The binder covers a patch of a DUF600 family protein from Enterobacterales where a helix near the N-terminus, and the loop after it, lie beside a short turn and the edge of a β-strand. It is a 124-residue nanobody, with CDR1 against the helix, CDR2 at the helix end and the turn, and CDR3 along the strand.

Target sequence: MSLDDKIYAEIGQLLFNAAPDDAKKIIMDAQLSLDGNCCQFKYNYINDSNDKHWFLPEDGLTDHKLRELLVSLRQFFVENIHSEQPPHWSGCIVTVDVEKMKLNVDFKYED

Starting binder sequence: EVQLVESGGGLVQPGGSLRLSCAASGFDFYFFFMSWVRQAPGKGLEWIGRINSKGTTKYNPSLKSLVTISRDNSKNTLYLQMNSLRAEDTATYYCAKLVLQLEDDDDPMAIDYWGQGTTVTVSS

This is the structural model for those sequences.
């Protein structure tokens, strides 16, 4: 498993552990600062009844761990995805599908 | 290093019950989804079920009435309880550590590590 695959897996696991037990989909909307020191997070989940609810992780360290993982992921892009410039993305939307054990990452770009 | 060591296999009569254990080490066990899979002689792998870090289970529908997966996070141990065993349940049973994967990954199962397996034989 490649380094970036491990980063994605860890992000997904943290989101799953932070979400309510009845979540079937988990959505993290993250905006990561250019220097990586700040990240704004919005969390939502979809329950078995297809209702969408926001949530906050109970563990105060979850945001910190997720920010560090996103910083590591962006650094991976710099080192391995062939950019001479700072990272291409400023944030992402991560969706975890609990039933399939899969996640999707849609990167955000700002100028 | 990640290690998964299954135990509890052996010979059991049809209709009998058996509990398998999987001792886990080398990772934060409580943090990960775990799974049981099996392979009957000459057959492919069959998913039995999984259990998330919070204890919630999901089972292969064809096996749901026969199996119960549980975990004891304080002992880093995964369990498989099997009841009403039949000859077709003869197989090597493997403990597996799961990982979430990107949506476009082609892998059919999200297994990070496997144990060595423990053999269950259901015979008169």
């Amino acid at each position: 498993m490649s380094l970036d695959d491990k980063i994605y897996a860890e992000i997904g696991q943290l989101l799953f552990n932070a979400a309510p037990d009845d979540a079937k989909k988990i959505i993290m909307d993250a905006q990561l600062s250019l220097d990586g020191n700040c990240c704004q997070f919005k969390y939502n989940y979809i329950n078995d009844s297809n209702d969408k609810h926001w949530f906050l992780p109970e563990d105060g360290l979850t945001d910190h761990k997720l920010r560090e993982l996103l910083v590591s992921l962006r650094q991976f892009f710099v080192e391995n995805i062939h950019s001479e410039q700072p990272p291409h993305w400023s944030g992402c939307i991560v969706t975890v599908d609990v039933e399939k054990m899969k996640l999707n990452v849609d990167f955000k770009y700002e100028d | 290093e990640v290690q998964l060591v299954e135990s509890g296999g052996g010979l059991v009569q049809p209709g009998g019950s058996l509990r398998l254990s999987c001792a886990a080490s080398g990772f934060d066990f409580y943090f990960f989804f775990m799974s049981w899979v099996r392979q009957a002689p000459g057959k492919g792998l069959e998913w039995i079920g999984r259990i998330n870090s919070k204890g919630t289970t999901k089972y292969n529908p064809s096996l749901k009435s026969l199996v119960t997966i549980s975990r004891d996070n304080s002992k880093n141990t995964l369990y498989l309880q099997m009841n009403s065993l039949r000859a077709e349940d003869t197989a090597t049973y493997y403990c597996a550590k799961l990982v979430l994967q990107l949506e476009d990954d082609d892998d059919p199962m999200a297994i990070d590590y496997w144990g060595q397996g423990t053999t269950v034989t259901v015979s008169s």

All structures are modelled, and every binding outcome comes from a computed assessment of the interface, not a measurement. Numbering is sequential along each chain and follows no antibody scheme. Each mutant is compared with the parent sequence, meaning the best design so far.

The substitution p.Phe32Tyr, in CDR1, is predicted to improve binding. The phenylalanine only grazes target Gln13, whereas tyrosine rests against it and hydrogen-bonds to target Glu10. The added hydroxyl probably suits this polar face of the helix. Binder Asp105 also comes near the like-charged target Asp5. Tyr32 enters the parent sequence.

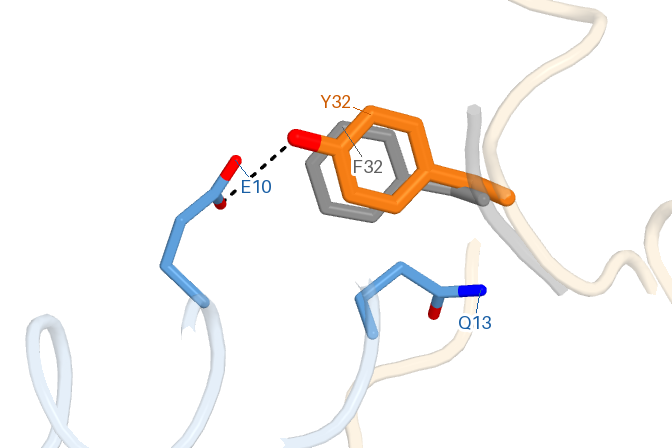
The p.Phe32Tyr site with target Glu10 and Gln13, showing the old side chain in gray, the new one in orange and target residues in blue. Only one of the repeated predictions is pictured each time, with dashes for its possible hydrogen bonds; only those that persist from model to model count as bonds in the text.

In CDR2, p.Lys54Gln scores far below the parent sequence. Lysine lies against target Phe16 and Asn17, hydrogen-bonds to the backbone of Phe16 and Ala19, and forms a salt bridge with Asp21. The mutant has no reliable modelled placement, perhaps because neutral glutamine cannot replace a positive charge at the helix end.

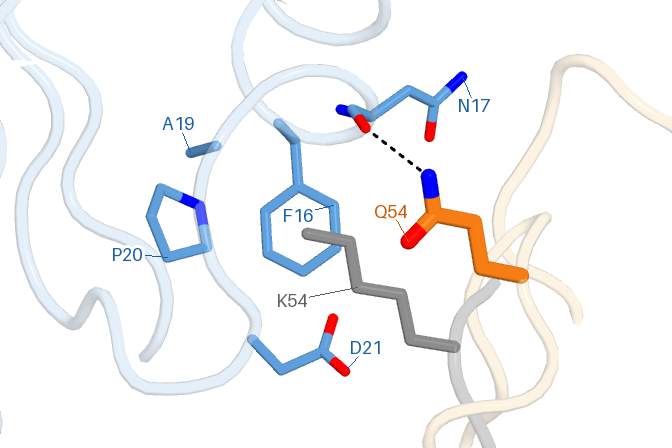
The p.Lys54Gln site with target Phe16, Asn17, Ala19 and Asp21.

With p.Phe33Tyr in CDR1, the nanobody is far less likely to bind, by the model. Phe33 sits among target Gln13, Phe16 and Met101. The mutant complex is too uncertain to read contacts from, but this largely nonpolar spot may offer a hydroxyl neither room nor a partner.

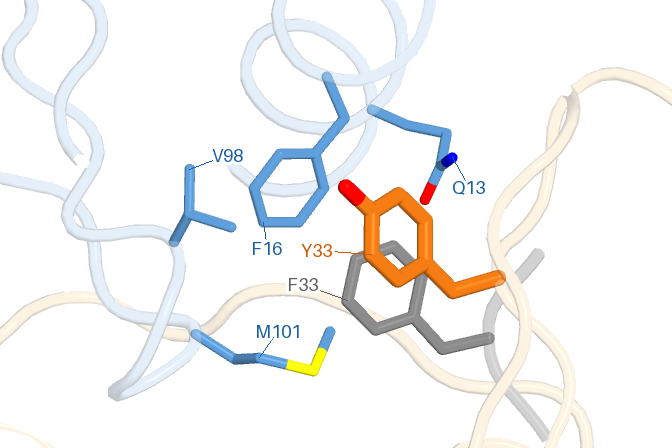
The p.Phe33Tyr site with target Gln13, Phe16, Val98 and Met101.

The substitution p.Lys54Met is predicted to impair binding severely, and the model settles on no trustworthy arrangement. Methionine keeps a long, flexible chain but cannot donate hydrogen bonds to the target backbone or pair with target Asp21. Shape alone seems insufficient here, and Lys54 stays.

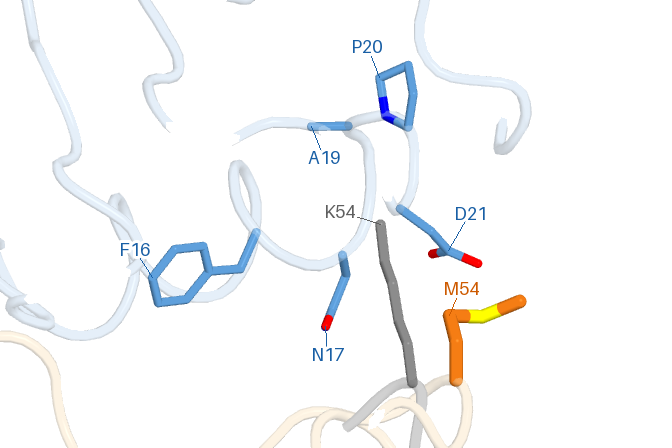
The p.Lys54Met site beside target Phe16, Asn17, Ala19 and Asp21.

The CDR2 mutant p.Asn52Asp scores far above the parent sequence. Both side chains lean on target Phe16, and the only gain is that binder Leu100 recovers a contact with target Gln13 seen in the starting design. The contacts do not explain so large an effect. The carboxylate might steady CDR2 between the binder's Arg50 and Lys54, but that is conjecture. Asp52 is carried forward with Tyr32.

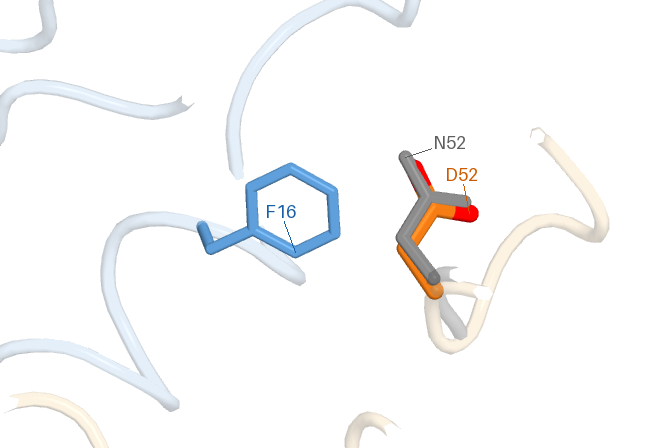
The p.Asn52Asp site with target Phe16.

On this Asp52 background, p.Phe33Tyr is again predicted to impair binding greatly. Phenylalanine still meets target Gln13, Phe16 and Met101, while tyrosine yields no dependable complex. The repeat suggests that the hydroxyl fits poorly whether binder position 52 is asparagine or aspartate.

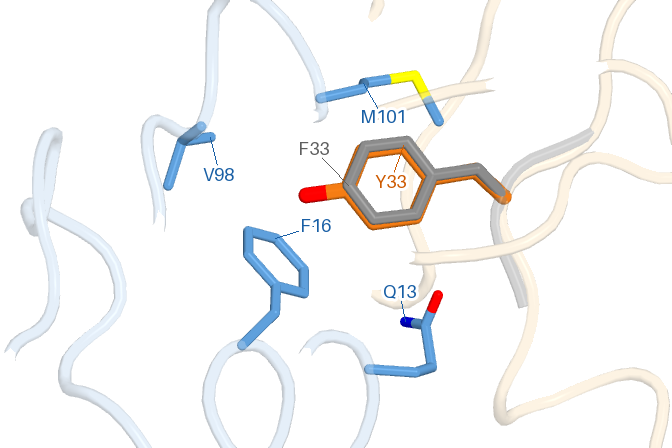
The p.Phe33Tyr mutant laid onto the earlier design's pose, with target Gln13, Phe16, Val98 and Met101.

By the model, p.Ser53Val in CDR2 makes binding much less likely. Serine hydrogen-bonds to target Asn17, whereas valine merely presses against Asn17 and Phe16. Binder Lys54 loses its contacts with target Phe16, and Tyr32 its bond to Glu10, although binder Leu102 gains contact with target Leu103. A branched, nonpolar side chain probably both removes a useful bond and shifts the surrounding fit.

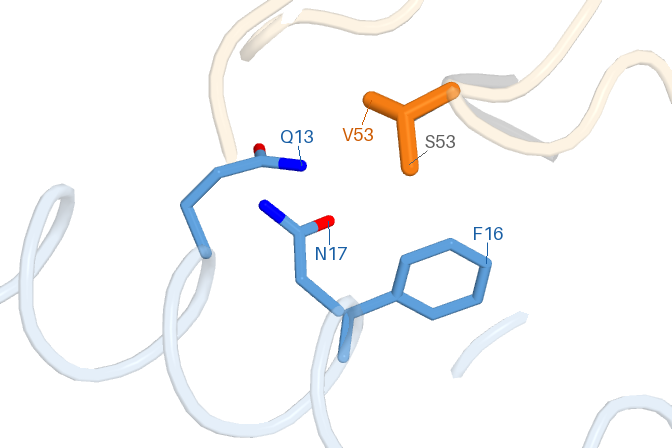
The p.Ser53Val site with target Gln13, Phe16 and Asn17.

The mutant p.Asp52Gly scores far below the parent sequence. Aspartate rests on target Phe16, but glycine keeps no consistent contact. Binder Phe33 also loses its packing against target Gln13, Lys54 its packing against Phe16, and Tyr32 its bond to Glu10. These scattered losses fit the idea that Asp52 holds CDR2 in a shape that flexible glycine cannot maintain.

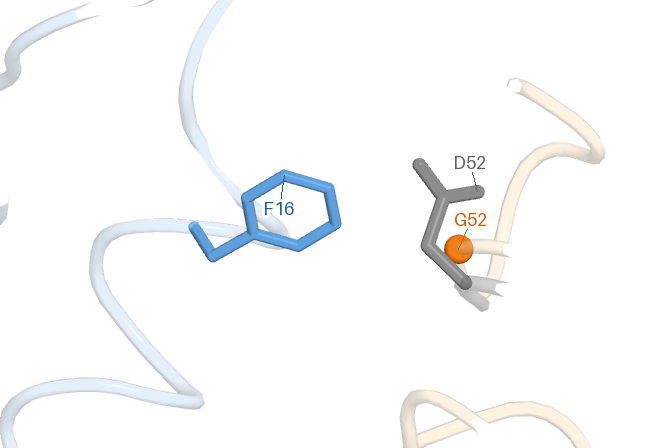
The p.Asp52Gly site beside target Phe16.

In CDR3, p.Leu102Phe is predicted to impair binding sharply. Leucine lies against target Tyr8, and phenylalanine keeps that contact while also reaching Val105. The contacts give no clear reason for the drop, though a bulky ring may sit awkwardly between helix and strand. Leu102 is retained.

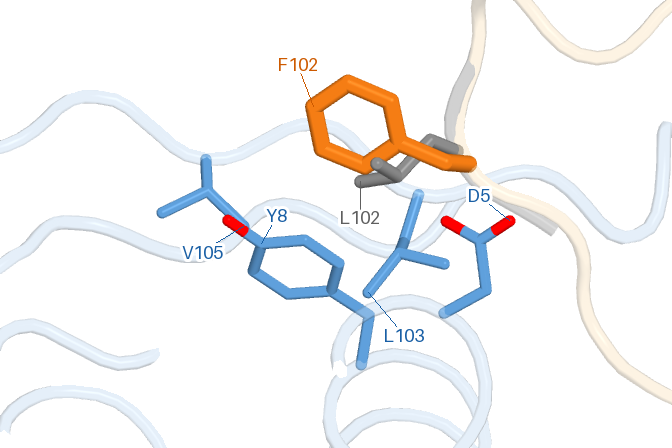
The p.Leu102Phe site with target Asp5, Tyr8, Leu103 and Val105.

The substitution p.Lys54Arg leaves the nanobody far less likely to bind, by the model. Arginine keeps the salt bridge to target Asp21 and the backbone bonds to Phe16 and Ala19, adds backbone bonds to Pro20 and Asp21, and loses contact with Asn17. That hardly accounts for the outcome. Taken with glutamine and methionine, it suggests that the site needs lysine's slim shape as well as its charge.

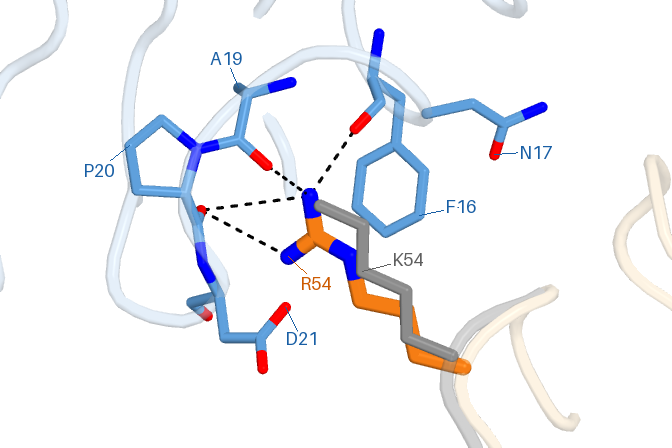
The p.Lys54Arg site with target Phe16, Asn17, Ala19, Pro20 and Asp21.

The CDR3 mutant p.Leu100Phe is more likely to bind, by the model. Leucine touches target Gly12, Gln13 and Met101, and phenylalanine keeps these while extending to Phe16 and Val96. The ring probably fills a nonpolar hollow between helix and strand, where Gly12 leaves room. Phe100 joins Tyr32 and Asp52 in the parent sequence.

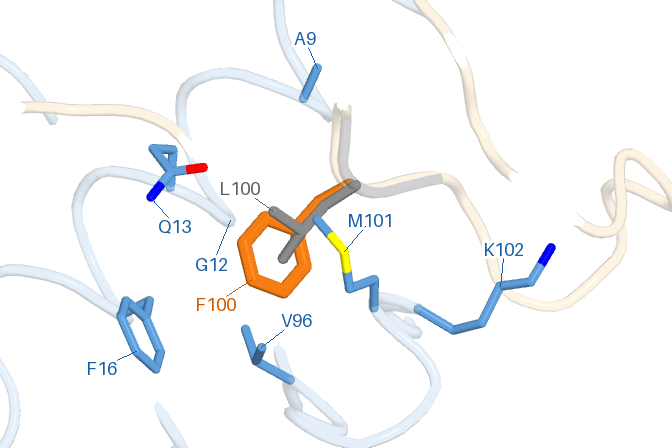
The p.Leu100Phe site with target Gly12, Gln13, Phe16, Val96 and Met101.

In CDR2, p.Arg50Val scores below the parent sequence. Arginine lies along target Met101 and hydrogen-bonds to the backbone of Val98 and Glu99. Valine makes no lasting contact, presumably being too short to reach the turn. A new bond from the backbone of binder Asp107 to target Lys102 does not appear to compensate.

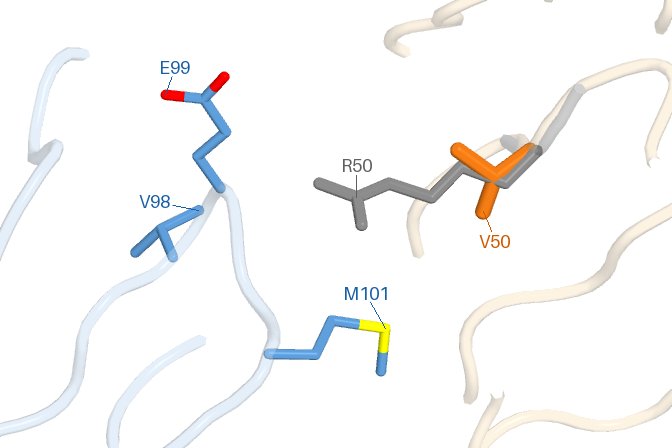
The p.Arg50Val site with target Val98, Glu99 and Met101.

The CDR1 substitution p.Phe31Asp is predicted to impair binding. The residue's backbone still bonds to target Gln13 and Asn17, but the ring's packing over Gln13, Leu14 and Asn17 is gone. Binder Asp107 gains a backbone bond to target Lys102, and binder Asp105 is no longer close to target Asp5. The lost nonpolar cover seems to outweigh both, and Phe31 stays.

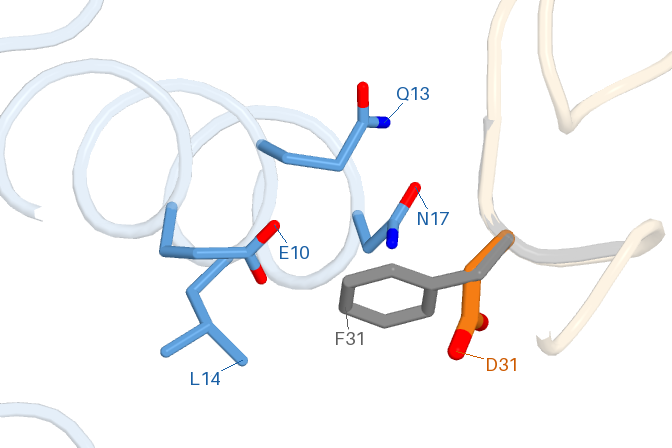
The p.Phe31Asp site with target Glu10, Gln13, Leu14 and Asn17.

With p.Glu103Gln in CDR3, predicted binding is essentially unchanged. Either residue pairs with target Leu103 through backbone hydrogen bonding, which probably explains why the side-chain charge matters little. The parent sequence keeps Glu103.

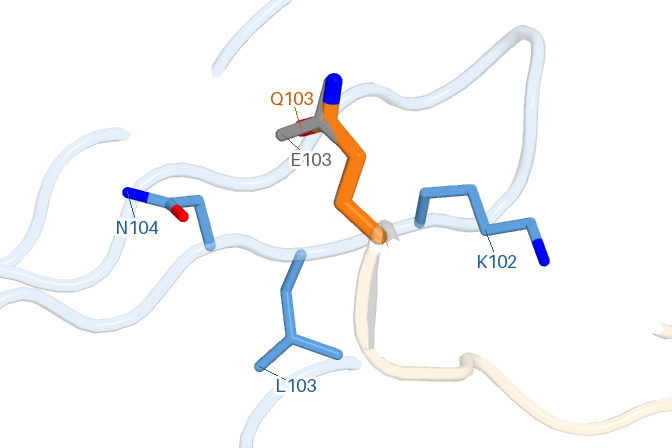
The p.Glu103Gln site with target Lys102, Leu103 and Asn104.

The CDR2 mutant p.Lys58Leu scores about level with the parent sequence and is not carried forward. Lysine forms a salt bridge with target Glu99, which leucine only brushes, and the backbone of binder Asp107 gains a bond to target Lys102. The ion pair may be worth little, as is common at protein surfaces, or the new bond may offset its loss.

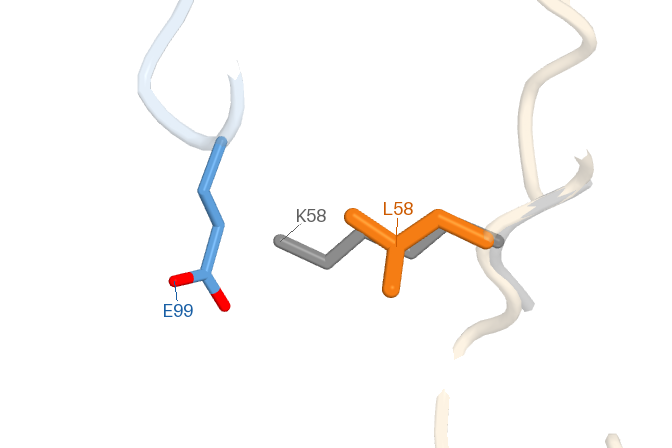
The p.Lys58Leu site with target Glu99.

By the model, p.Leu102Thr in CDR3 is about as likely to bind as the parent sequence. Threonine keeps the contact with target Tyr8 and adds one with Leu103, while binder Gln101 loses its hydrogen bond to target Lys102. Set beside phenylalanine, this suggests that the position accepts a smaller side chain more readily than a larger one. Leu102 remains.

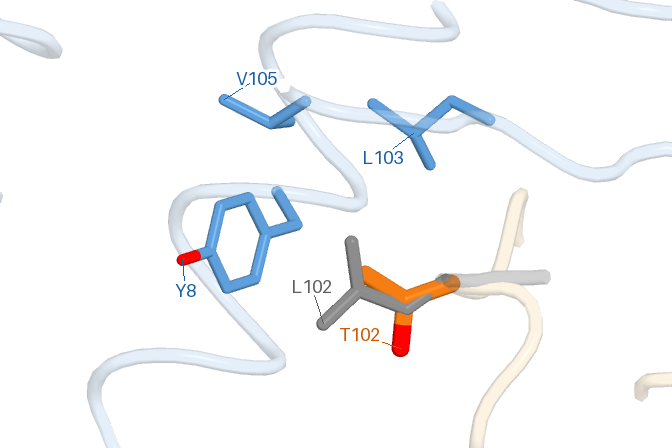
The p.Leu102Thr site with target Tyr8, Leu103 and Val105.

The best design overall carries p.Phe32Tyr, p.Asn52Asp and p.Leu100Phe. It scores far above the starting binder, and its interface is predicted with confidence.

Final binder sequence: EVQLVESGGGLVQPGGSLRLSCAASGFDFYFYFMSWVRQAPGKGLEWIGRIDSKGTTKYNPSLKSLVTISRDNSKNTLYLQMNSLRAEDTATYYCAKLVFQLEDDDDPMAIDYWGQGTTVTVSS

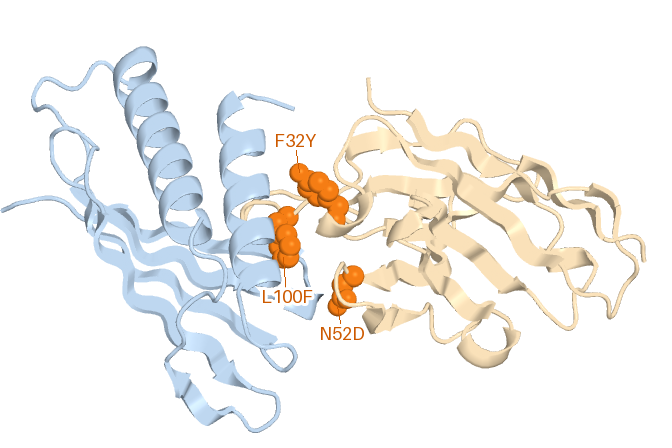
The whole final complex, with the target in pale blue, the binder in pale orange and the side chains of Tyr32, Asp52 and Phe100 as orange spheres.

The predictions favor a binder that covers this target's helix with aromatic side chains: Phe31 over target Leu14, Tyr32 bonding to Glu10, and Phe33 and Phe100 against Phe16 and Met101. In CDR2 they favor particular polar residues: Arg50 reaching the backbone of the target's turn, Asp52 beside Phe16, a small Ser53 bonding to Asn17, and Lys54 capping the helix and pairing with Asp21. Binder Gln101 and Glu103 hold the target strand through their backbones, and the model is indifferent to glutamine at binder position 103, leucine at 58 or threonine at 102.

The predictions weigh most heavily against a hydroxyl on the ring at binder position 33, glycine at 52, valine at 53, phenylalanine at 102 and every tested replacement of Lys54, even arginine. They also disfavor trading the ring at 31 for aspartate, or the long arginine at 50 for valine.